The binder covers a largely helical surface of YtcD, a putative bacterial HTH-type transcriptional regulator, where aliphatic and aromatic side chains lie among polar and charged ones. It is a minibinder of 82 residues. None of the designs here has been made or assayed: structures and binding effects alike are computed.

Target sequence: MKTKSEITEEMGCNGQPEECLAALLPVRDALEVLSGRWKLPILIALSNRPKRFKEISKDINGITDKMLSKELKDLEINKLVTRTVYDTFPPTVEYARTEHSHTLYNVIGALNEWGTLHRKEIIGH

Starting binder: SPAEARRKRERLLEAAARIRKRAKSAKAREFLSEIEEELRRTERLGADNAAFQTAYIGMKLEEYEGLRKDPDIQEFLRVVAQ

The predicted pose of the binder on its target:
């Protein structure tokens, strides 16, 4: 059984329980922001240009309009996507990735590296 | 390392451009062009990350039904795997 100190060091918290607990709050927040199966595909679909709702929906197989609407709202609240309404007839709404969304590149890379290592452990490669 | 990620981006960009110029499928050319644009954007942002680039390419390919079987795309994916 691992001690508090051993668990804290594994989590990268320098062995202090209070500091370790404080370090876990940002991790929880990051996991919340990236939760679900759709946020990354949406950000990828927006990678090259702003898109309208139906364009994003077509890029992502299997997503419902209800789910896409919810996910886009979550991404907007977290400043990963912007929503712009243009004064056209009828009004045009476009979604675009923000500069803040690029800060996720290292996070996604780390998840891919760990996931690759983990798959080898589970599958036996 | 940042230097390894930069070198991989450069290899991927060269391969995408080279293969796109000879690809006959409009979908293959479009996919490779999108990859080139994202790689140039990451260079401008100083955000090189080889594992992210691999993940990005795989996820972007999912937007193109059937393209994984295209011989030109398979050649590109071999470079990605290096």
């Amino acid at each position: 059984m691992k001690t508090k100190s051993e668990i804290t060091e594994e989590m990268g918290c320098n062995g202090q329980p209070e500091e370790c607990l404080a370090a876990l709050l940002p991790v929880r927040d990051a996991l919340e922001v990236l939760s679900g199966r759709w946020k990354l595909p949406i950000l990828i679909a927006l990678s090259n240009r702003p898109k309208r709702f139906k364009e994003i929906s077509k890029d992502i197989n299997g997503i419902t309009d209800k789910m896409l609407s919810k996910e886009l709202k979550d991404l907007e609240i977290n400043k990963l996507v912007t929503r712009t309404v243009y004064d056209t007839f009828p009004p045009t709404v476009e979604y675009a990735r923000t500069e803040h969304s690029h800060t996720l590149y290292n996070v996604i890379g780390a998840l891919n590296e760990w996931g690759t290592l983990h798959r080898k452990e589970i599958i036996g490669h | 390392s940042p230097a390894e990620a930069r070198r991989k981006r450069e290899r991927l960009l060269e391969a995408a451009a080279r293969i796109r110029k000879r690809a006959k499928s409009a979908k293959a050319r479009e996919f490779l062009s999108e990859i080139e644009e994202e790689l140039r954007r990451t260079e401008r942002l100083g955000a090189d990350n080889a594992a992210f680039q691999t993940a990005y390419i795989g996820m972007k390919l999912e937007e193109y039904e059937g393209l994984r079987k295209d011989p030109d795309i398979q050649e590109f994916l071999r470079v990605v795997a290096q």

Each mutant is built on and compared with the template, the best design so far. The first template is the starting binder, which has no reliably predicted position on the target.

## Mutant 1: position 52

In helix 3, p.Phe52Trp leaves a binder predicted to be weaker. Neither version docks convincingly, so the loss cannot be traced to any contact of the larger ring.

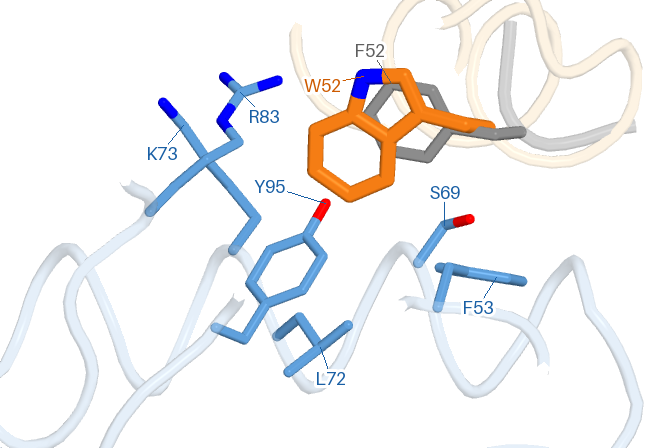
The p.Phe52Trp site, with the template overlaid on the new pose: old side chain gray, new one orange, and target Phe53, Ser69, Leu72, Lys73, Arg83 and Tyr95 blue. Only one of the repeated predictions is pictured each time, with dashes for its possible hydrogen bonds; only those that persist from model to model count as bonds in the text.

## Mutant 2: position 49

Against the template, p.Asn49Val is expected to lose on binding. A binder loop gives up an amide capable of hydrogen bonding, but with both poses uncertain, no lost partner can be named.

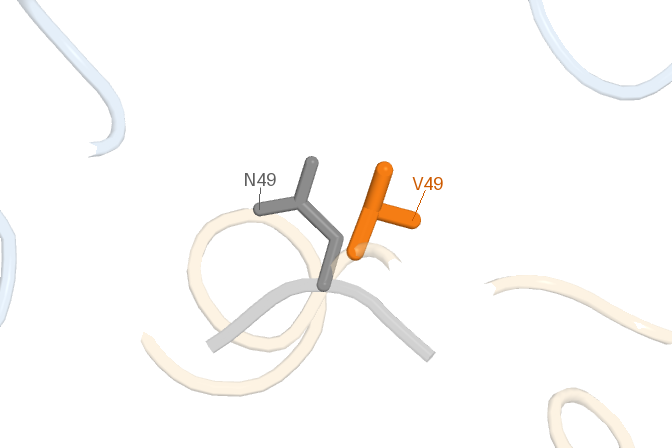
The p.Asn49Val site, template overlaid, with no target residue near enough to show.

## Mutant 3: position 51

With p.Ala51Thr on the binder, predicted binding goes down. The β-branched threonine may suit helix 3 less well than alanine, though there are no dependable contacts to consult.

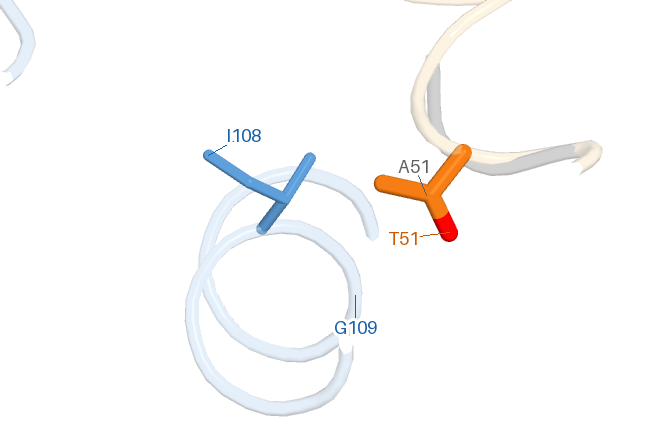
The p.Ala51Thr site, template overlaid, beside target Ile108 and Gly109.

## Mutant 4: position 34

Compared with the template, p.Glu34Trp is computed to be worse. A bulky ring replaces a carboxylate on helix 2. The binder's placement stays unresolved, as does the cause.

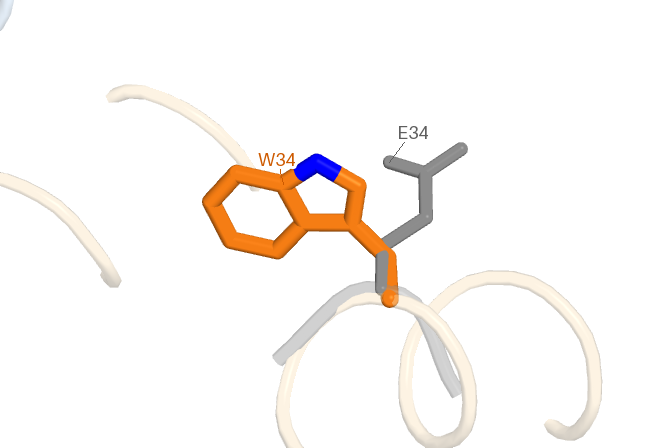
The p.Glu34Trp site, template overlaid, with no target residue in range.

## Mutant 5: position 51

The expected effect of p.Ala51Asp on affinity is detrimental. Again no trustworthy pose emerges. Aspartate and threonine both form helices less readily than alanine, which may account for both results here.

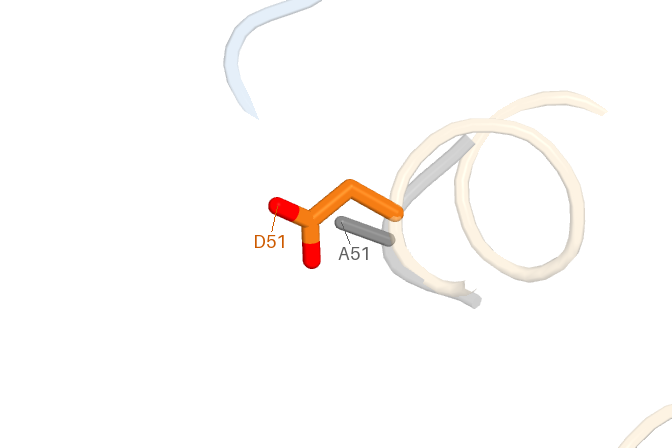
The p.Ala51Asp site, template overlaid, with no target residue close by.

## Mutant 6: position 56

The substitution p.Tyr56Asn yields a weaker binder in the prediction. Helix 3 trades a broad aromatic surface for a small amide, but the docking is too uncertain to explain the loss.

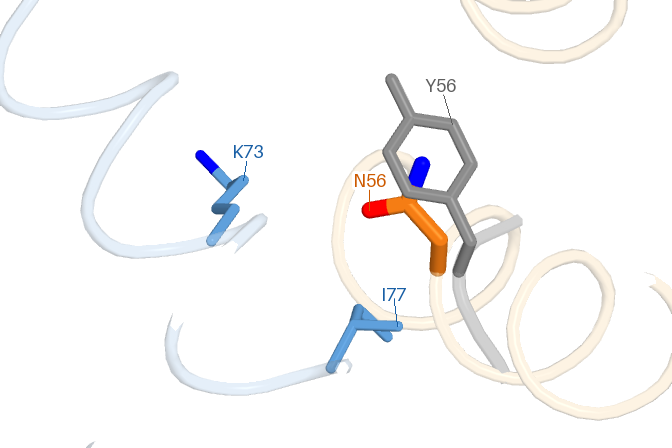
The p.Tyr56Asn site, template overlaid, with target Lys73 and Ile77.

## Mutant 7: position 52

Against the template, p.Phe52Ser likely ties on predicted binding. This mutant does take a defined pose, in which Ser52 rests against target Tyr105 and hydrogen-bonds to the backbone of Tyr105 and Gly109. These contacts bring no clear advantage, and the starting binder remains the template.

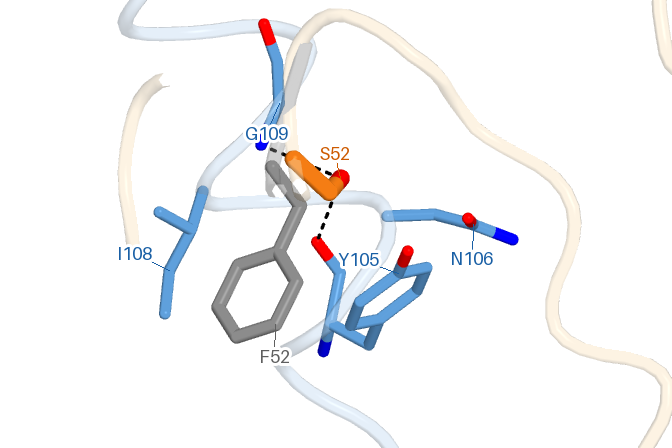
The p.Phe52Ser site with target Tyr105, Asn106, Ile108 and Gly109.

## Mutant 8: position 63

With p.Glu63Leu in helix 3, predicted binding rises sharply. Where the template has no settled pose, the mutant seats Leu63 against target Ile44 and Ala45. Burying a carboxylate on this nonpolar patch would strip it of water without compensation, whereas leucine can cover the patch favorably, which plausibly explains the large gain. This mutant becomes the template.

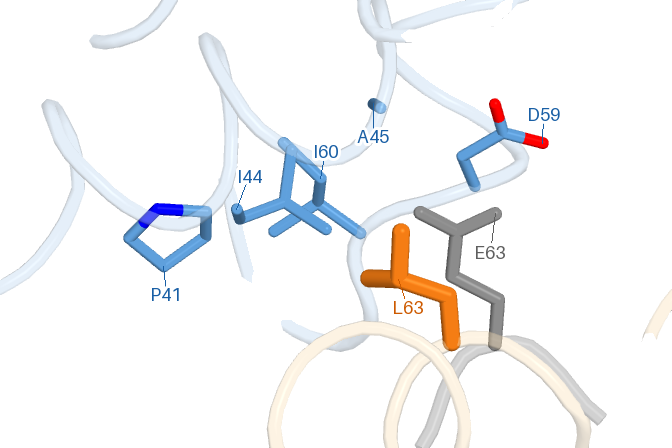
The p.Glu63Leu site with target Pro41, Ile44, Ala45, Asp59 and Ile60.

## Mutant 9: position 63

Set beside the new template, p.Leu63Met is computed to bind worse. Methionine keeps leucine's contacts with target Ile44 and Ala45 and also reaches Pro41 and Asp59, while binder Glu38 loses its packing against target Tyr105. The extra reach may not repay that loss and the cost of ordering a more flexible chain.

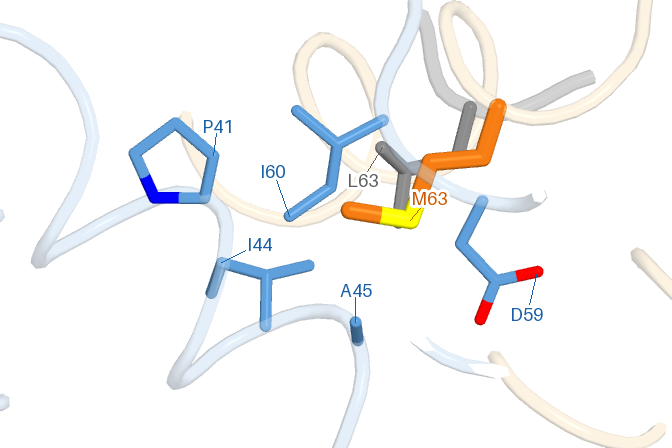
The p.Leu63Met site with target Pro41, Ile44, Ala45, Asp59 and Ile60.

## Mutant 10: position 45

The modelled effect of p.Leu45Met on affinity is unfavorable. Either side chain extends from helix 2 to target His102, so the contacts do not explain the difference. Methionine's flexibility may again be a cost.

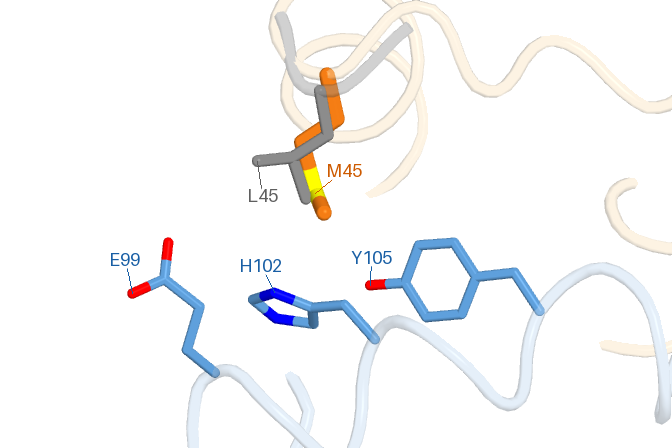
The p.Leu45Met site with target Glu99, His102 and Tyr105.

## Mutant 11: position 63

The substitution p.Leu63Tyr leaves the binder weaker by prediction. The pose changes, and Tyr63 meets target Ile60 and Asn61 instead of Ile44 and Ala45. The phenol ring appears too large for the place leucine occupies.

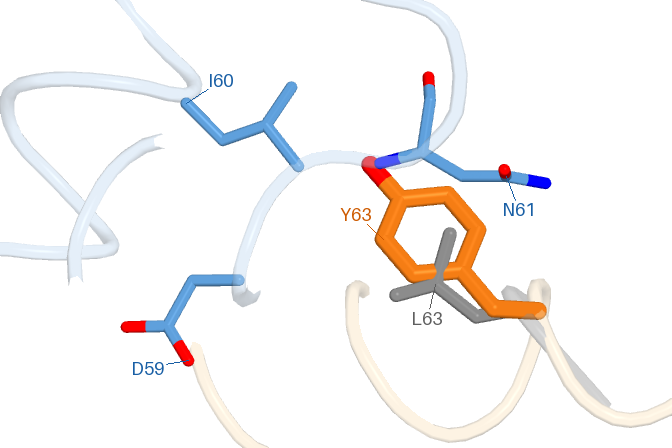
The p.Leu63Tyr site, template overlaid on the new pose, with target Asp59, Ile60 and Asn61.

## Mutant 12: position 63

Against the template, p.Leu63Ile is expected to lose heavily on binding. Isoleucine retains target Ile44 but exchanges Ala45 for Pro41. Elsewhere, binder Met59 gains contact with target Leu40, while binder Lys60 loses its hydrogen bond to the target's Ile44 backbone and no longer lies near target Lys51.

Leucine and isoleucine are isomers, so shape is the likely cause. A branch closer to the backbone may alter how helix 3 sits and disturb its other contacts.

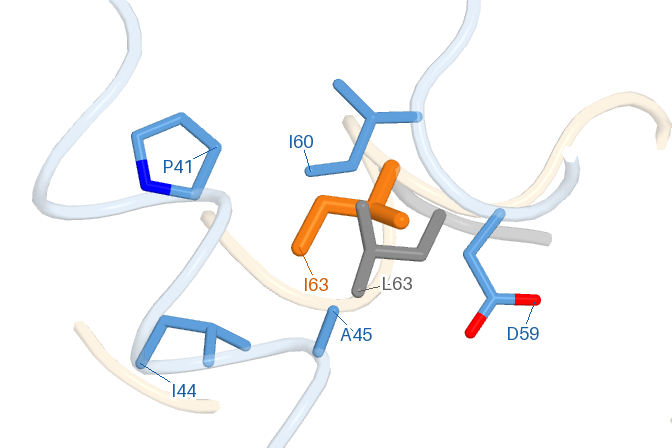
The p.Leu63Ile site with target Pro41, Ile44, Ala45, Asp59 and Ile60.

## Mutant 13: position 47

With p.Ala47Val on the binder, predicted binding goes up. From the loop between helices 2 and 3, both residues touch target Tyr105, and valine presumably covers the ring more fully. This mutant, carrying Val47 and Leu63, becomes the template.

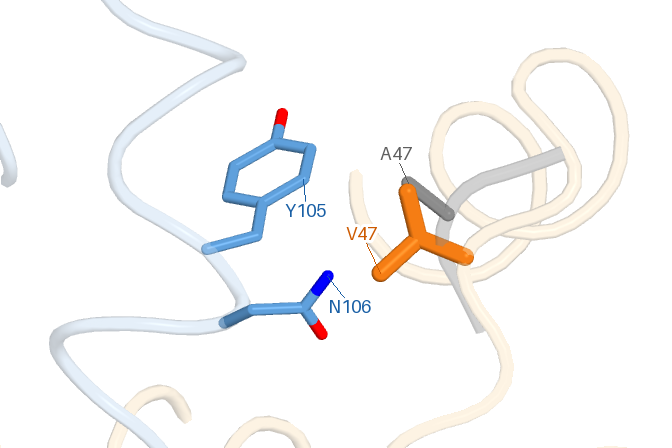
The p.Ala47Val site with target Tyr105 and Asn106.

## Mutant 14: position 60

Relative to the template, p.Lys60Ser is computed to be worse. Lys60, on helix 3, lies against target Ile44 and hydrogen-bonds to its backbone and to Ser47. Serine only grazes Ile44. The lost interactions seem to outweigh both relief from the like charge of target Lys51 and a new contact between binder Met59 and target Leu40.

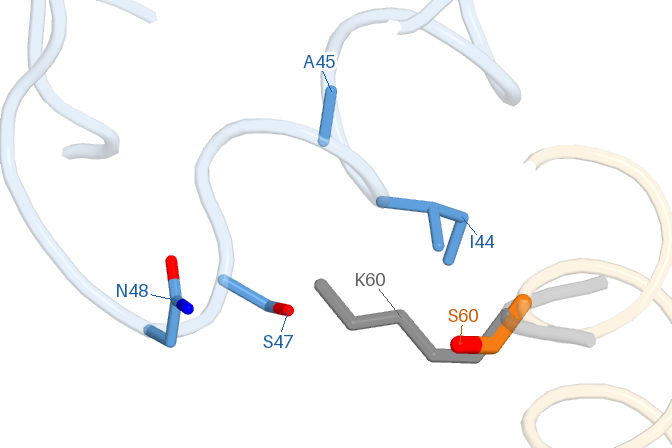
The p.Lys60Ser site with target Ile44, Ala45, Ser47 and Asn48.

## Mutant 15: position 37

No appreciable effect on affinity is expected from p.Glu37Leu. Both side chains lean from helix 2 onto target Asn48, suggesting that this contact does not depend on charge. The template keeps Glu37.

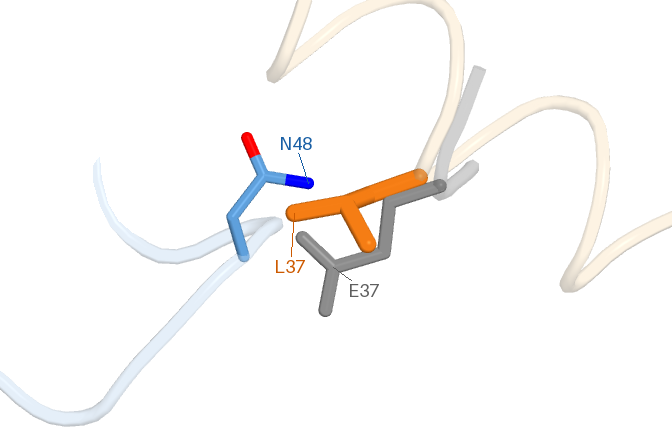
The p.Glu37Leu site with target Asn48.

## Mutant 16: position 60

The substitution p.Lys60Gly leaves a binder predicted to be far weaker. Like serine, glycine forfeits the hydrogen bonds to target Ile44 and Ser47 and scarcely reaches Ile44. New contacts of binder Leu63 with target Ile60, and binder Tyr64 with target Asp59, do not compensate. Glycine's backbone freedom may also destabilize helix 3, which would explain the steeper fall.

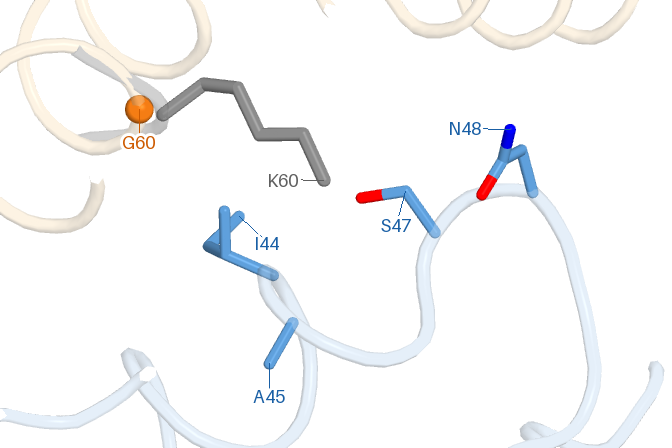
The p.Lys60Gly site with target Ile44, Ala45, Ser47 and Asn48.

## Mutant 17: position 55

Against the template, p.Ala55Thr likely loses on modelled binding. Alanine, on helix 3, touches target Asn112. Threonine keeps that contact, adds a hydrogen bond to it and reaches Ile108, while binder Met59 picks up target Leu40 and Pro41. These gains do not explain the decline, which may reflect crowding or the cost of β-branching in a helix.

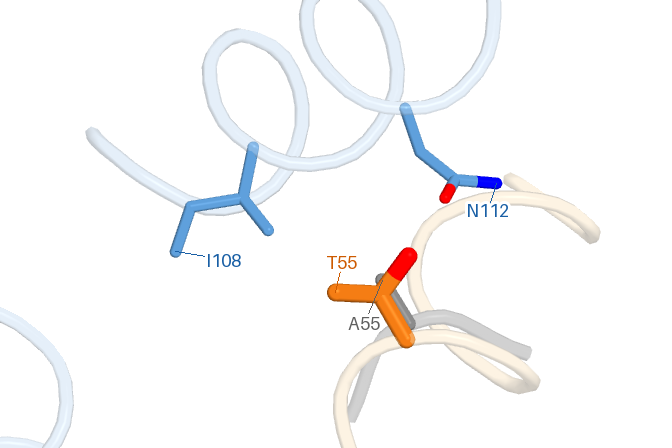
The p.Ala55Thr site with target Ile108 and Asn112.

## What the surface favors

The best design combines p.Ala47Val and p.Glu63Leu. It has a confidently modelled interface and is predicted to bind far better than the start.

Final binder: SPAEARRKRERLLEAAARIRKRAKSAKAREFLSEIEEELRRTERLGVDNAAFQTAYIGMKLELYEGLRKDPDIQEFLRVVAQ

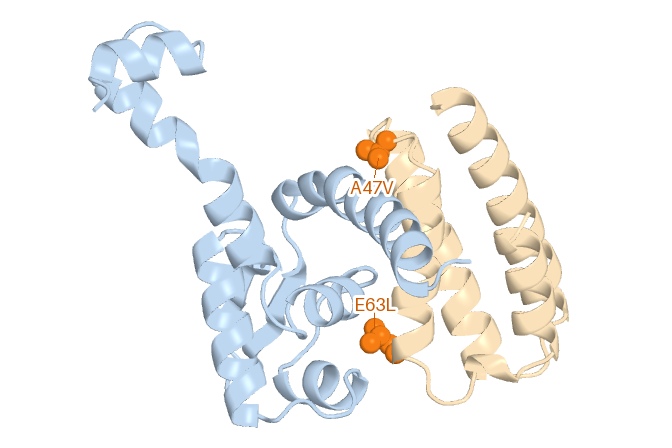
The final complex, with the target pale blue, the binder pale orange and the side chains of p.Ala47Val and p.Glu63Leu as orange spheres.

The predictions favor a binder that engages the regions around target Ile44 and Tyr105 together. Around Ile44, binder position 63 is best served by leucine, ahead of charged, flexible, aromatic or β-branched alternatives. Position 60 favors lysine, long enough to pack and donate hydrogen bonds despite a like charge nearby. Binder Tyr56 and Met59 also cover Ile44, and Tyr56 hydrogen-bonds to target Ser47.

Target Tyr105 is surrounded by binder Glu38, Thr42, Val47 and Phe52, with valine preferred to alanine in the loop. Binder Glu38 also forms a salt bridge with target Arg97, Leu45 meets target His102, and Asn49 hydrogen-bonds to target Asn106. Binder positions 51 and 55 favor alanine over the replacements tried, though the evidence at 51 comes from uncertain poses, and position 37 accepts glutamate or leucine.

The predictions argue against shortening binder Lys60, replacing Leu45 or Leu63 with methionine, and placing β-branched residues at the tested sites on helix 3. They appear to reward side chains that fit this surface over those that merely touch more of it.